# Reading a minibinder's interface with a DnaA N-terminal domain protein

The starting design was a helical minibinder of 92 residues, modelled with its first two helices lying against a DnaA N-terminal domain-containing protein from Actinomycetota.

Target sequence, possibly a single domain of the protein: MPVELTLSDIRNRWNEVLDLVESRDRVVWIAYFDARLDSYENNRLVLDFRDSNKLATGHDYQEARLRHRSMLQSAIFDILGISVVVIEK

Starting design: SLSPEEKKKKVKRIAERLKGPVKKNIIDAKLAGDIEKFLQSLRYMLFERFMYILNYASPEEANKAVDEVMEMYKPVIDEAIRIAEERRKAAQ

Computed backbone of the complex, before any changes:
């Protein structure tokens, strides 16, 4: 029986998600390494970048952000088997 | 859960992967005159990530890992400072 994952389930395997992202694209990994998992409801995974200036570059080109998010969502699917929409807070 | 040896390996890999971004941010911070603020932020970020991603048993163990990473970064910091000073001179 399928059971919806919780935020805790995602957090427990987040290192695997980040490892997969790292293997695919180091720039995307750096962009998400310091994100906190804030909430997960209705297939929406909210990331909190409270200290956002530490490692990520300050470039927020619209197309680059969409590509970074798509790669993270793909890695989440490949590790956890869920399709989420990543929201950056 | 990761063994102590697996955690050490992962800490070292993370530190190596972050060297480039750390170096760039130190150059920027030195040029802006704010390098100590960046270093404090870096220590905090590493501590938080090590606690949440690597599941250390205690804050003391995570801080020890952070200290090891910061020690690894000393030559990176020195190089970044030299580059920043060279850029300042070149802009004159």
């Amino acid at each position: 029986m399928p059971v919806e994952l919780t935020l805790s389930d995602i957090r427990n395997r987040w290192n695997e998600v980040l490892d997969l992202v790292e293997s695919r694209d180091r720039v995307v990994w750096i962009a998400y390494f310091d994100a906190r998992l804030d909430s997960y409801e209705n297939n929406r995974l909210v990331l909190d970048f409270r200290d956002s200036n530490k490692l990520a570059t300050g470039h927020d080109y619209q197309e680059a952000r969409l590509r970074h998010r798509s790669m993270l969502q793909s890695a989440i699917f490949d590790i956890l088997g869920i399709s989420v929409v990543v929201i950056e807070k | 859960s990761l063994s102590p040896e697996e955690k050490k390996k992962k800490v070292k890999r993370i530190a190596e992967r972050l060297k480039g971004p750390v170096k760039k941010n130190i150059i920027d911070a030195k040029l802006a005159g704010d390098i100590e603020k960046f270093l404090q932020s870096l220590r905090y970020m590493l501590f938080e990530r090590f606690m949440y991603i690597l599941n250390y048993a205690s804050p003391e163990e995570a801080n020890k890992a952070v200290d090891e990473v910061m020690e690894m970064y000393k030559p990176v910091i020195d190089e970044a400072i030299r580059i920043a000073e060279e850029r300042r001179k070149a802009a004159q």

On binder helix 1, Ile14, Leu18 and Pro21 covered a hydrophobic patch formed by target Trp29, Ile30, Phe33 and Leu55. Beside them, binder Lys10, Arg13 and Arg17 formed salt bridges along the target's acidic edge, Asp19 and Glu22. From helix 2, Met45, Arg49 and Ile53 gathered around target Phe33, while binder Glu48 paired with target Arg36.

All structures and outcomes here were computed rather than measured, with each edit's effect inferred from a predicted interface. Each variant was made from, and compared with, the best design so far, called the incumbent.

## 1. Phe38→Tyr

Phe38, on binder helix 2, had no lasting contact with the target. When tyrosine was introduced, the predicted complex was tighter, and this variant became the incumbent.

Tyr38 only grazed target Ser52 and Asn53. Meanwhile, binder Arg13 lost its salt bridge to target Asp19, and binder Arg49 lost its hydrogen bond to the target's Phe33 backbone and its packing against Asp34. A hydroxyl may suit the polar loop, but these contacts do not clearly explain the gain.

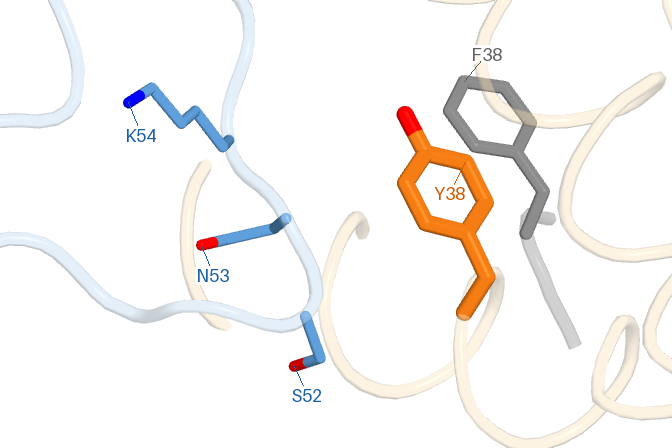
Phe38→Tyr, with the old side chain gray, the new one orange, and target Ser52, Asn53 and Lys54 blue. Only one of the repeated predictions is pictured each time, with dashes for its possible hydrogen bonds; some don't hold up in repeat predictions, and the text doesn't count them.

## 2. Asn25→Pro

Asn25, on binder helix 1, hydrogen-bonded to the backbone of target Lys54. With proline in its place, what we saw was far looser predicted binding, and the edit was set aside.

The binder could not be placed reliably. Proline cannot donate a hydrogen bond and can strain a helix, costs that this particular sequence apparently did not offset.

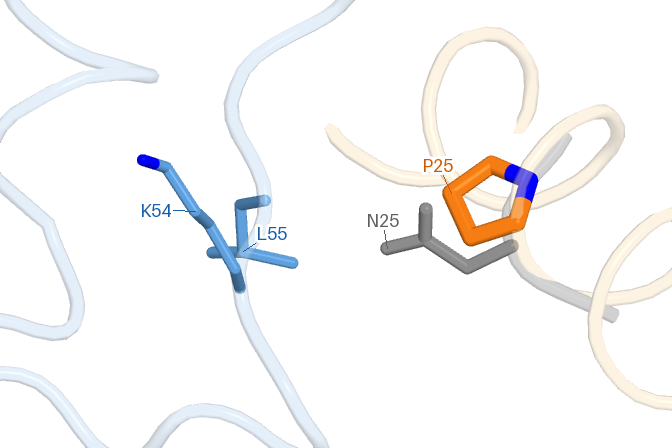
Asn25→Pro laid onto the incumbent's pose, beside target Lys54 and Leu55.

## 3. Leu18→Ile

Leu18, on binder helix 1, lay against target Trp29, Phe33 and Leu55. Modelling suggested that with isoleucine the binder roughly retained its affinity, so the incumbent stayed.

Ile18 kept target Trp29 and Leu55 and exchanged Phe33 for Ile30, while binder Arg13 regained its bridge to target Asp19. An equally sized hydrophobic side chain seemed to cover the patch about as well.

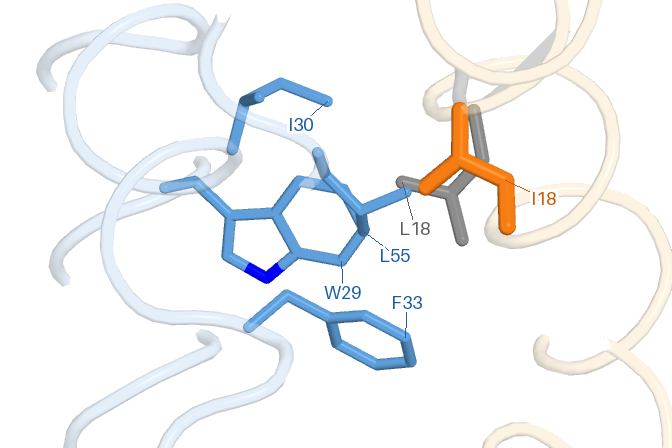
Leu18→Ile among target Trp29, Ile30, Phe33 and Leu55.

## 4. Leu18→Met

The same binder leucine, resting on target Trp29, Phe33 and Leu55, next became methionine. Predicted binding suffered greatly, and leucine was retained.

No dependable arrangement of the complex emerged. Since isoleucine was tolerated, the patch may need a compact, branched side chain, which the hydrophobic but long and flexible methionine does not supply.

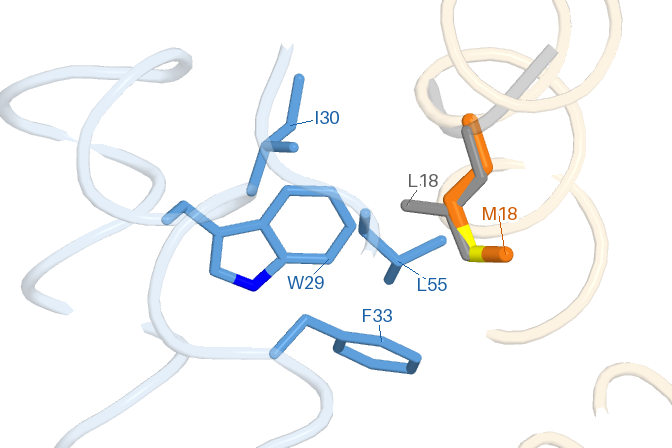
Leu18→Met laid onto the incumbent's pose, with target Trp29, Ile30, Phe33 and Leu55.

## 5. Asn55→Gln + Ala62→Gly

Neither Asn55, in a binder loop, nor Ala62, on helix 3, consistently touched the target. Following these edits, the complex showed severely impaired predicted binding, and the pair was dropped.

The binder's position became uncertain, which lost contacts cannot explain. Glycine might have destabilized helix 3, although its effect was not isolated.

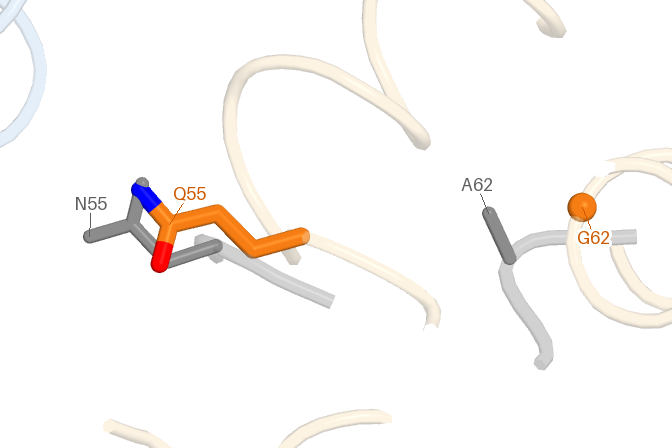
Asn55→Gln + Ala62→Gly, with no target residue near enough to draw.

## 6. Arg13→Glu + Tyr38→Leu

Binder Arg13 leaned on target Glu22 and formed a salt bridge with it, while binder Tyr38 brushed target Ser52 and Asn53. When both were replaced, the modelled complex was far weaker, and the incumbent stood.

There was no trustworthy pose to inspect. Glutamate would plausibly be repelled by the target's acidic edge, though removing the tyrosine may also have contributed.

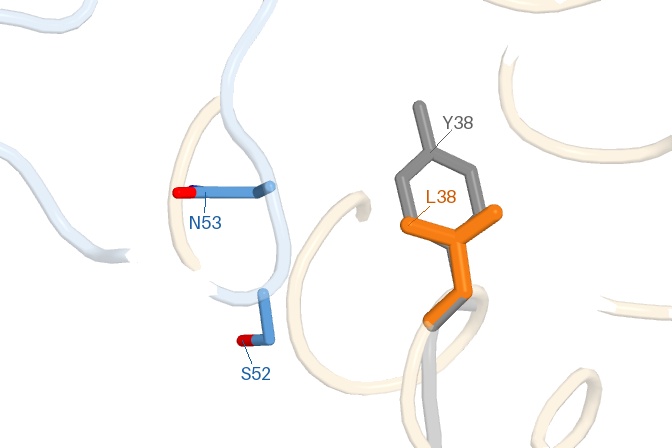
Tyr38→Leu laid onto the incumbent's pose, near target Ser52 and Asn53.

## 7. Ile14→Trp + Met45→Asn

Binder Ile14 sat against target Trp29 and Phe33, and binder Met45 against target Phe33, Asp34, Asn53 and Leu55. Introducing these edits gave much looser predicted binding, so neither was kept.

The variant found no convincing seat on the target. Tryptophan may have crowded one side of target Phe33, while the short, polar asparagine may have left another side uncovered.

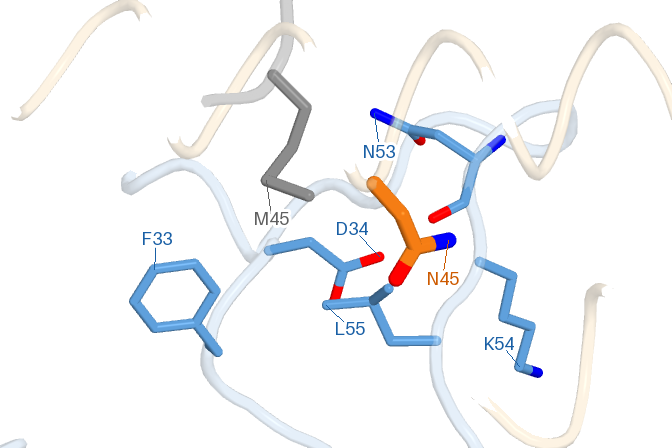
Met45→Asn laid onto the incumbent's pose, with target Phe33, Asp34, Asn53, Lys54 and Leu55.

## 8. Tyr38→Leu + Arg49→Tyr

Binder Tyr38 skimmed target Ser52 and Asn53. Binder Arg49 rested on target Phe33 and hydrogen-bonded to the backbone of target Ala35. Modelling suggested that the edited binder lost affinity, leaving the incumbent in place.

Tyr49 still met target Phe33 but lacked the hydrogen bond, and Leu38 just reached target Asn53. Binder Ile14, Asn25 and Met45 lost contacts with target Phe33, Lys54 and Asn53, respectively. Either edit could have caused this wider loosening.

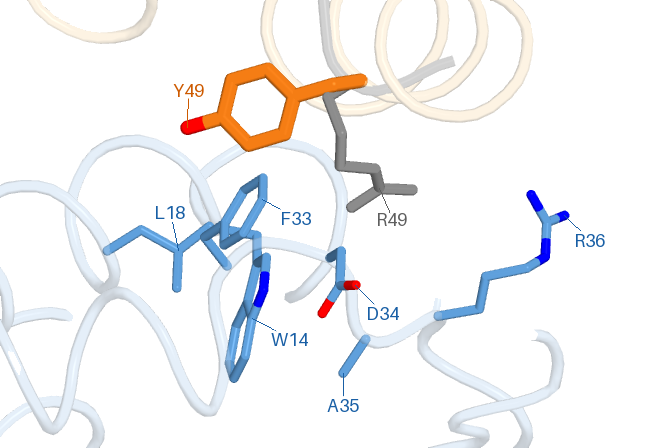
Arg49→Tyr, with target residues including Phe33, Asp34, Ala35 and Arg36.

## 9. Tyr44→Gln

Tyr44, on binder helix 2, made only glancing contact with target Arg36 and Arg50. With glutamine there, predicted binding was essentially unaffected, and the edit was not carried forward.

Gln44 had no regular partner, while binder Arg13 and Arg49 recovered contacts with target Asp19 and Asp34, respectively. The ring at this peripheral position probably contributed little.

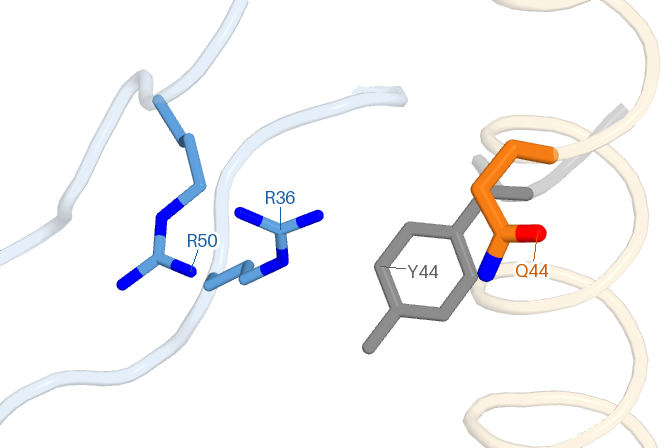
Tyr44→Gln near target Arg36 and Arg50.

## 10. Arg13→Glu + Met45→Trp

Binder Arg13 paired with target Glu22, and binder Met45 nestled among target Phe33, Asp34, Asn53 and Leu55. Following these edits, the modelled complex showed greatly impaired binding, and the variant was discarded.

Its placement was unreliable. Charge repulsion at position 13 and excess bulk at position 45 are both plausible causes, but they cannot be separated here.

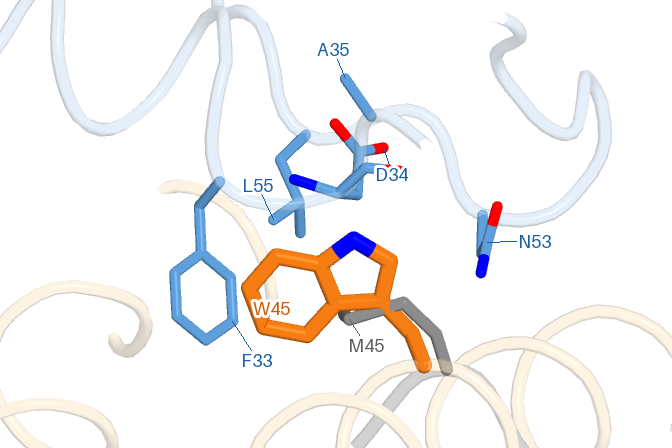
Met45→Trp laid onto the incumbent's pose, with target Phe33, Asp34, Ala35, Asn53 and Leu55.

## 11. Ile14→Val + Tyr38→Glu

Binder Ile14 touched target Trp29 and Phe33, and binder Tyr38 lay at the fringe of target Ser52 and Asn53. When valine and glutamate were introduced, the predicted complex was much weaker, and the incumbent remained.

No pose was clear enough to interpret. Valine, one carbon smaller, may have left a gap against the target's rings, or glutamate may have been a poor substitute for an aromatic side chain.

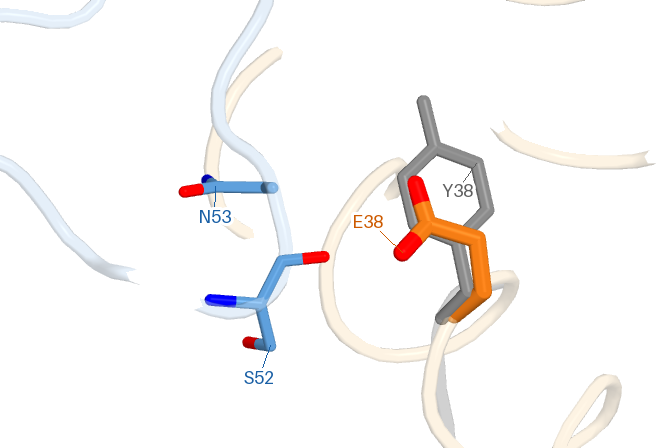
Tyr38→Glu laid onto the incumbent's pose, beside target Ser52 and Asn53.

## 12. Met45→Ala

Binder Met45, in contact with target Phe33, Asp34, Asn53 and Leu55, was now edited alone. With alanine, what we saw was far looser computed binding, so methionine stayed.

The binder no longer docked convincingly. Alanine suits helices, so the likely cause was lost packing between target Phe33 and Leu55. The variants carrying asparagine or tryptophan here also fit a need for methionine's size and hydrophobicity.

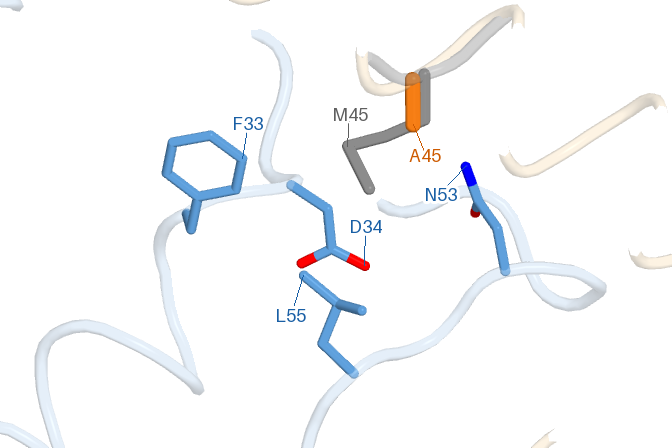
Met45→Ala laid onto the incumbent's pose, with target Phe33, Asp34, Asn53 and Leu55.

## 13. Tyr52→Glu + Asn55→Gln

Tyr52, on binder helix 2, and Asn55, in the following loop, had no consistent target partners. Modelling suggested that, upon these edits, the binder gained affinity, and the variant became the incumbent.

Glu52 formed a salt bridge with target Arg11 and lay against target Leu37, while Gln55 grazed target Arg11 and Asn12. Binder Arg49 regained its contacts with the target's Phe33 backbone and Asp34, although binder Met45 left target Asn53. The new charge pair is an attractive explanation, but neither edit was tested alone.

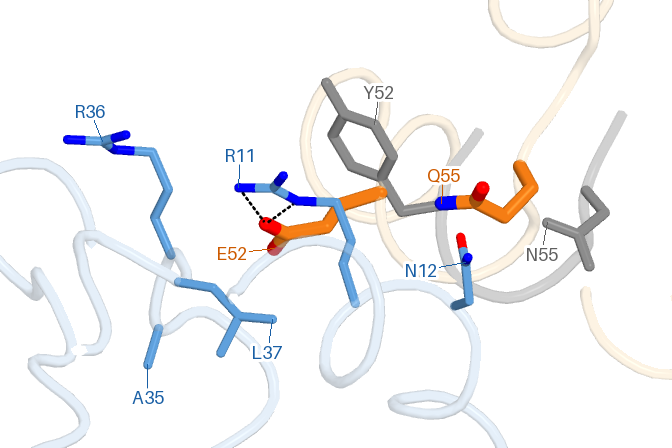
Tyr52→Glu + Asn55→Gln, with target residues including Arg11, Asn12 and Leu37.

## 14. Asn25→Gly + Tyr38→Phe

In the new incumbent, binder Asn25 and Tyr38 each hydrogen-bonded to the backbone of target Lys54, and the tyrosine also leaned on that residue. For this pair of edits, predicted binding suffered, and neither was adopted.

The binder took a different pose, with neither Gly25 nor Phe38 steadily touching the target. Removing the amide and the hydroxyl probably released the target's Lys54 loop, and glycine may also have softened helix 1.

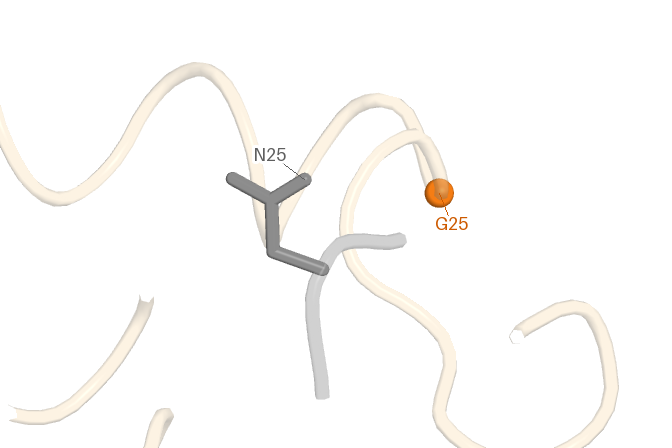
Asn25→Gly, with the old binder laid onto the new pose and no target residue near enough to draw.

## 15. Asn25→Pro + Glu48→Asp

Binder Asn25 still bonded to the backbone of target Lys54, whereas Glu48, on binder helix 2, no longer held a steady contact. Following these edits, the complex showed improved predicted binding, and both passed into the new incumbent.

Pro25 settled against target Leu55 and Ala56. Binder Pro21 gained packing with target Leu55 and a backbone-to-backbone hydrogen bond with target Ala56. Asp48 formed a salt bridge with target Arg36, which now also lay near the like charge of binder Arg49.

Proline alone had fared very badly in variant 2. Its effect therefore seemed to depend on context, perhaps on Asp48 or on the edits inherited from variant 13.

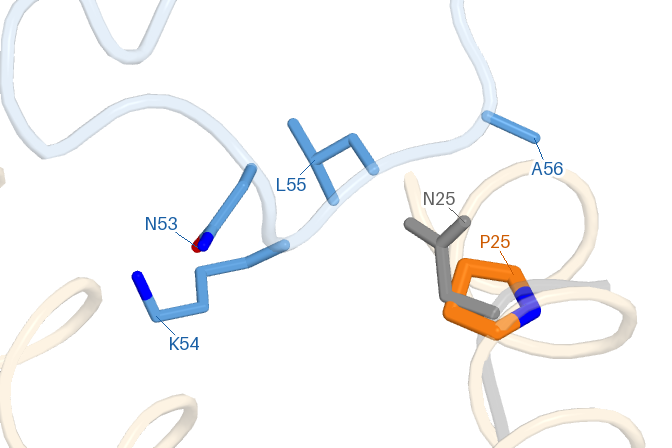
Asn25→Pro beside target Asn53, Lys54, Leu55 and Ala56.

## 16. Arg17→Lys + Glu52→Asn

Binder Arg17 lay along target Glu22, Arg26 and Trp29, bridging to Glu22 despite the nearby positive charge of Arg26. Binder Glu52 paired with target Arg11 and hydrogen-bonded to the backbone of target Leu37. When both were replaced, the predicted complex was far weaker, and the incumbent held.

Lys17 kept the packing without the salt bridge, and Asn52 offered only a hydrogen bond to target Arg11. Lost charge pairing at either site may have outweighed gains elsewhere, including a restored bridge from binder Arg13 to target Asp19.

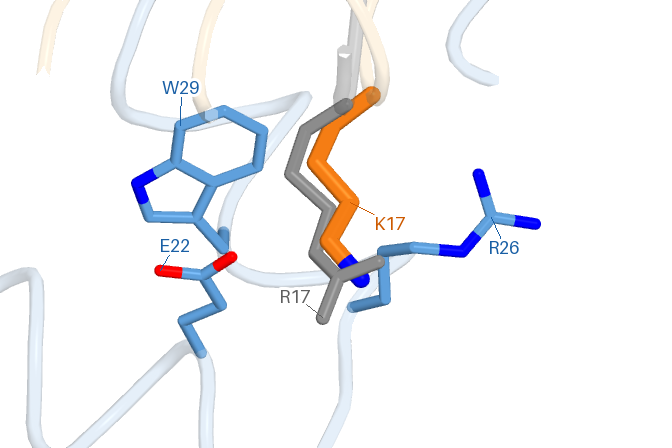
Arg17→Lys with target Glu22, Arg26 and Trp29.

## 17. Arg17→Trp + Leu18→Phe

Binder Arg17 bridged to target Glu22 beside Arg26 and Trp29, while binder Leu18 covered target Trp29, Phe33 and Leu55. Introducing aromatic rings at both positions gave much looser predicted binding, and the variant was dropped.

Trp17 hydrogen-bonded to target Glu22, and Phe18 added target Ile30 to leucine's contacts. However, binder Pro21 lost its hold on target Ile30, Leu55 and Ala56. The larger rings may have propped that part of helix 1 away, compounding the loss of the Arg17 salt bridge.

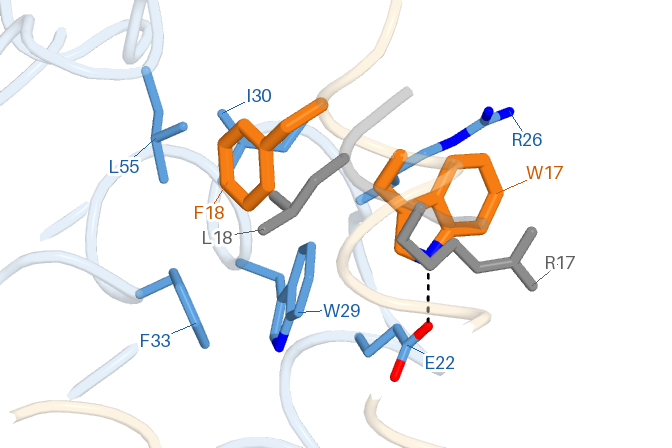
Arg17→Trp + Leu18→Phe with target Glu22, Arg26, Trp29, Ile30, Phe33 and Leu55.

## 18. Ile14→Leu + Ser41→Tyr

Binder Ile14 fitted against target Trp29 and Phe33, and Ser41, on binder helix 2, against target Lys54. Modelling suggested that the edited binder lost a great deal of affinity, so both original residues stayed.

The pose changed, leaving neither new side chain in steady contact. Tyrosine may have been too large for serine's space, or leucine's different branching may have spoiled the fit.

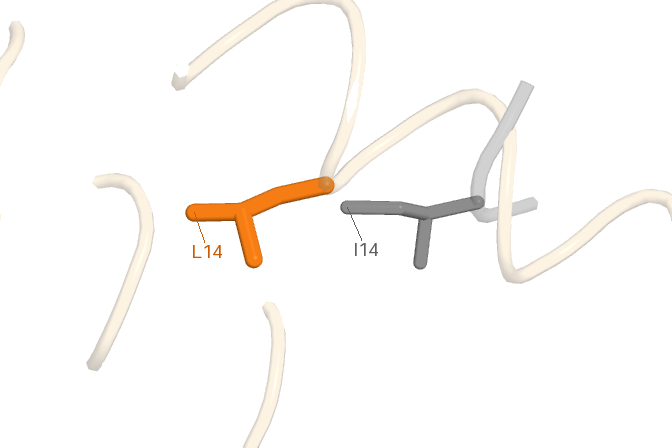
Ile14→Leu, with the old binder laid onto the new pose and no target residue within drawing range.

## 19. Lys10→His + Arg13→Ala

On binder helix 1, Lys10 and Arg13 formed salt bridges with target Asp19 and Glu22, respectively. With these edits, predicted binding was about the same, and the incumbent was retained.

His10 lightly touched target Asn15 and Asp19, and Ala13 had no stable contact. These bridges seemed dispensable, perhaps because water competes for charges at an interface's rim. The large losses with Arg13→Glu therefore more likely reflected charge reversal or the accompanying edits.

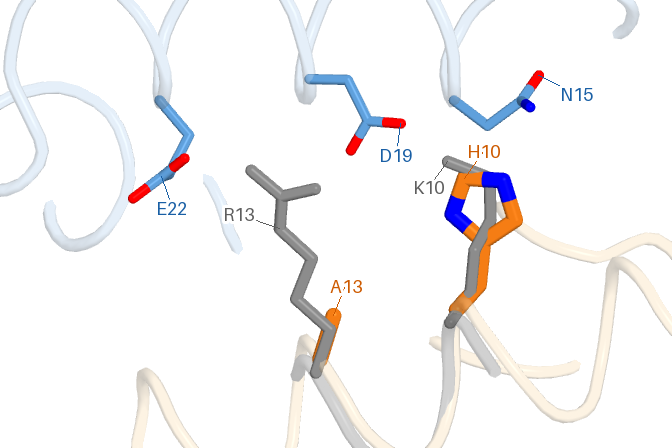
Lys10→His + Arg13→Ala near target Asn15, Asp19 and Glu22.

## The final design

The best design overall was variant 15, carrying Asn25→Pro + Phe38→Tyr + Glu48→Asp + Tyr52→Glu + Asn55→Gln. Its predicted binding was far better than the starting design's, and its interface was modelled with confidence.

Final sequence: SLSPEEKKKKVKRIAERLKGPVKKPIIDAKLAGDIEKYLQSLRYMLFDRFMEILQYASPEEANKAVDEVMEMYKPVIDEAIRIAEERRKAAQ

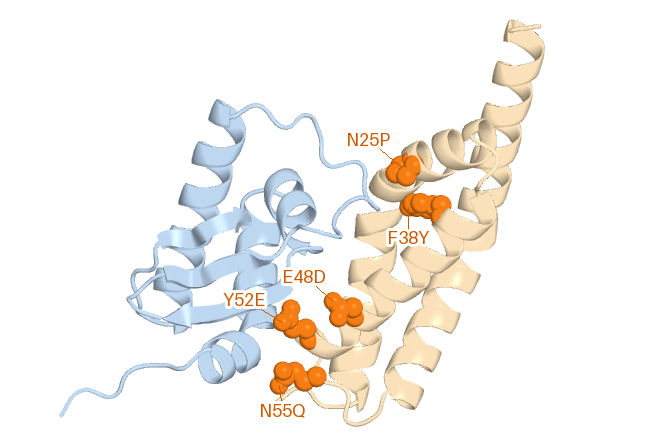
The whole final complex, with the target pale blue, the binder pale orange, and side chains that differ from the start as orange spheres.

## What this target wants from a binder

The predictions favor closely fitted hydrophobic cover over target Trp29, Ile30, Phe33 and Leu55. In the binder, that meant isoleucine at 14, leucine or isoleucine at 18, proline at 21 and methionine at 45. The evidence was firmest at 18 and 45, which were edited alone.

Around this core, they favor complementary charges: binder Arg17 facing target Glu22, Asp48 facing target Arg36, and Glu52 facing target Arg11, although the support came from paired edits. They also favor hydrogen bonds to the target's backbone, from binder Tyr38 to Lys54 and from binder Arg49 to Phe33 and Ala35. Binder Pro25 fitted against the target's loop, but only in the later sequence context. Binder positions 10, 13 and 44 tolerated some change.

The predictions argue against shrinking binder Met45 or placing methionine at 18. More tentatively, they disfavor bulky rings at binder positions 14, 17, 18, 41 and 45, an acidic residue at 13, and giving up the salt bridges at 17 and 52.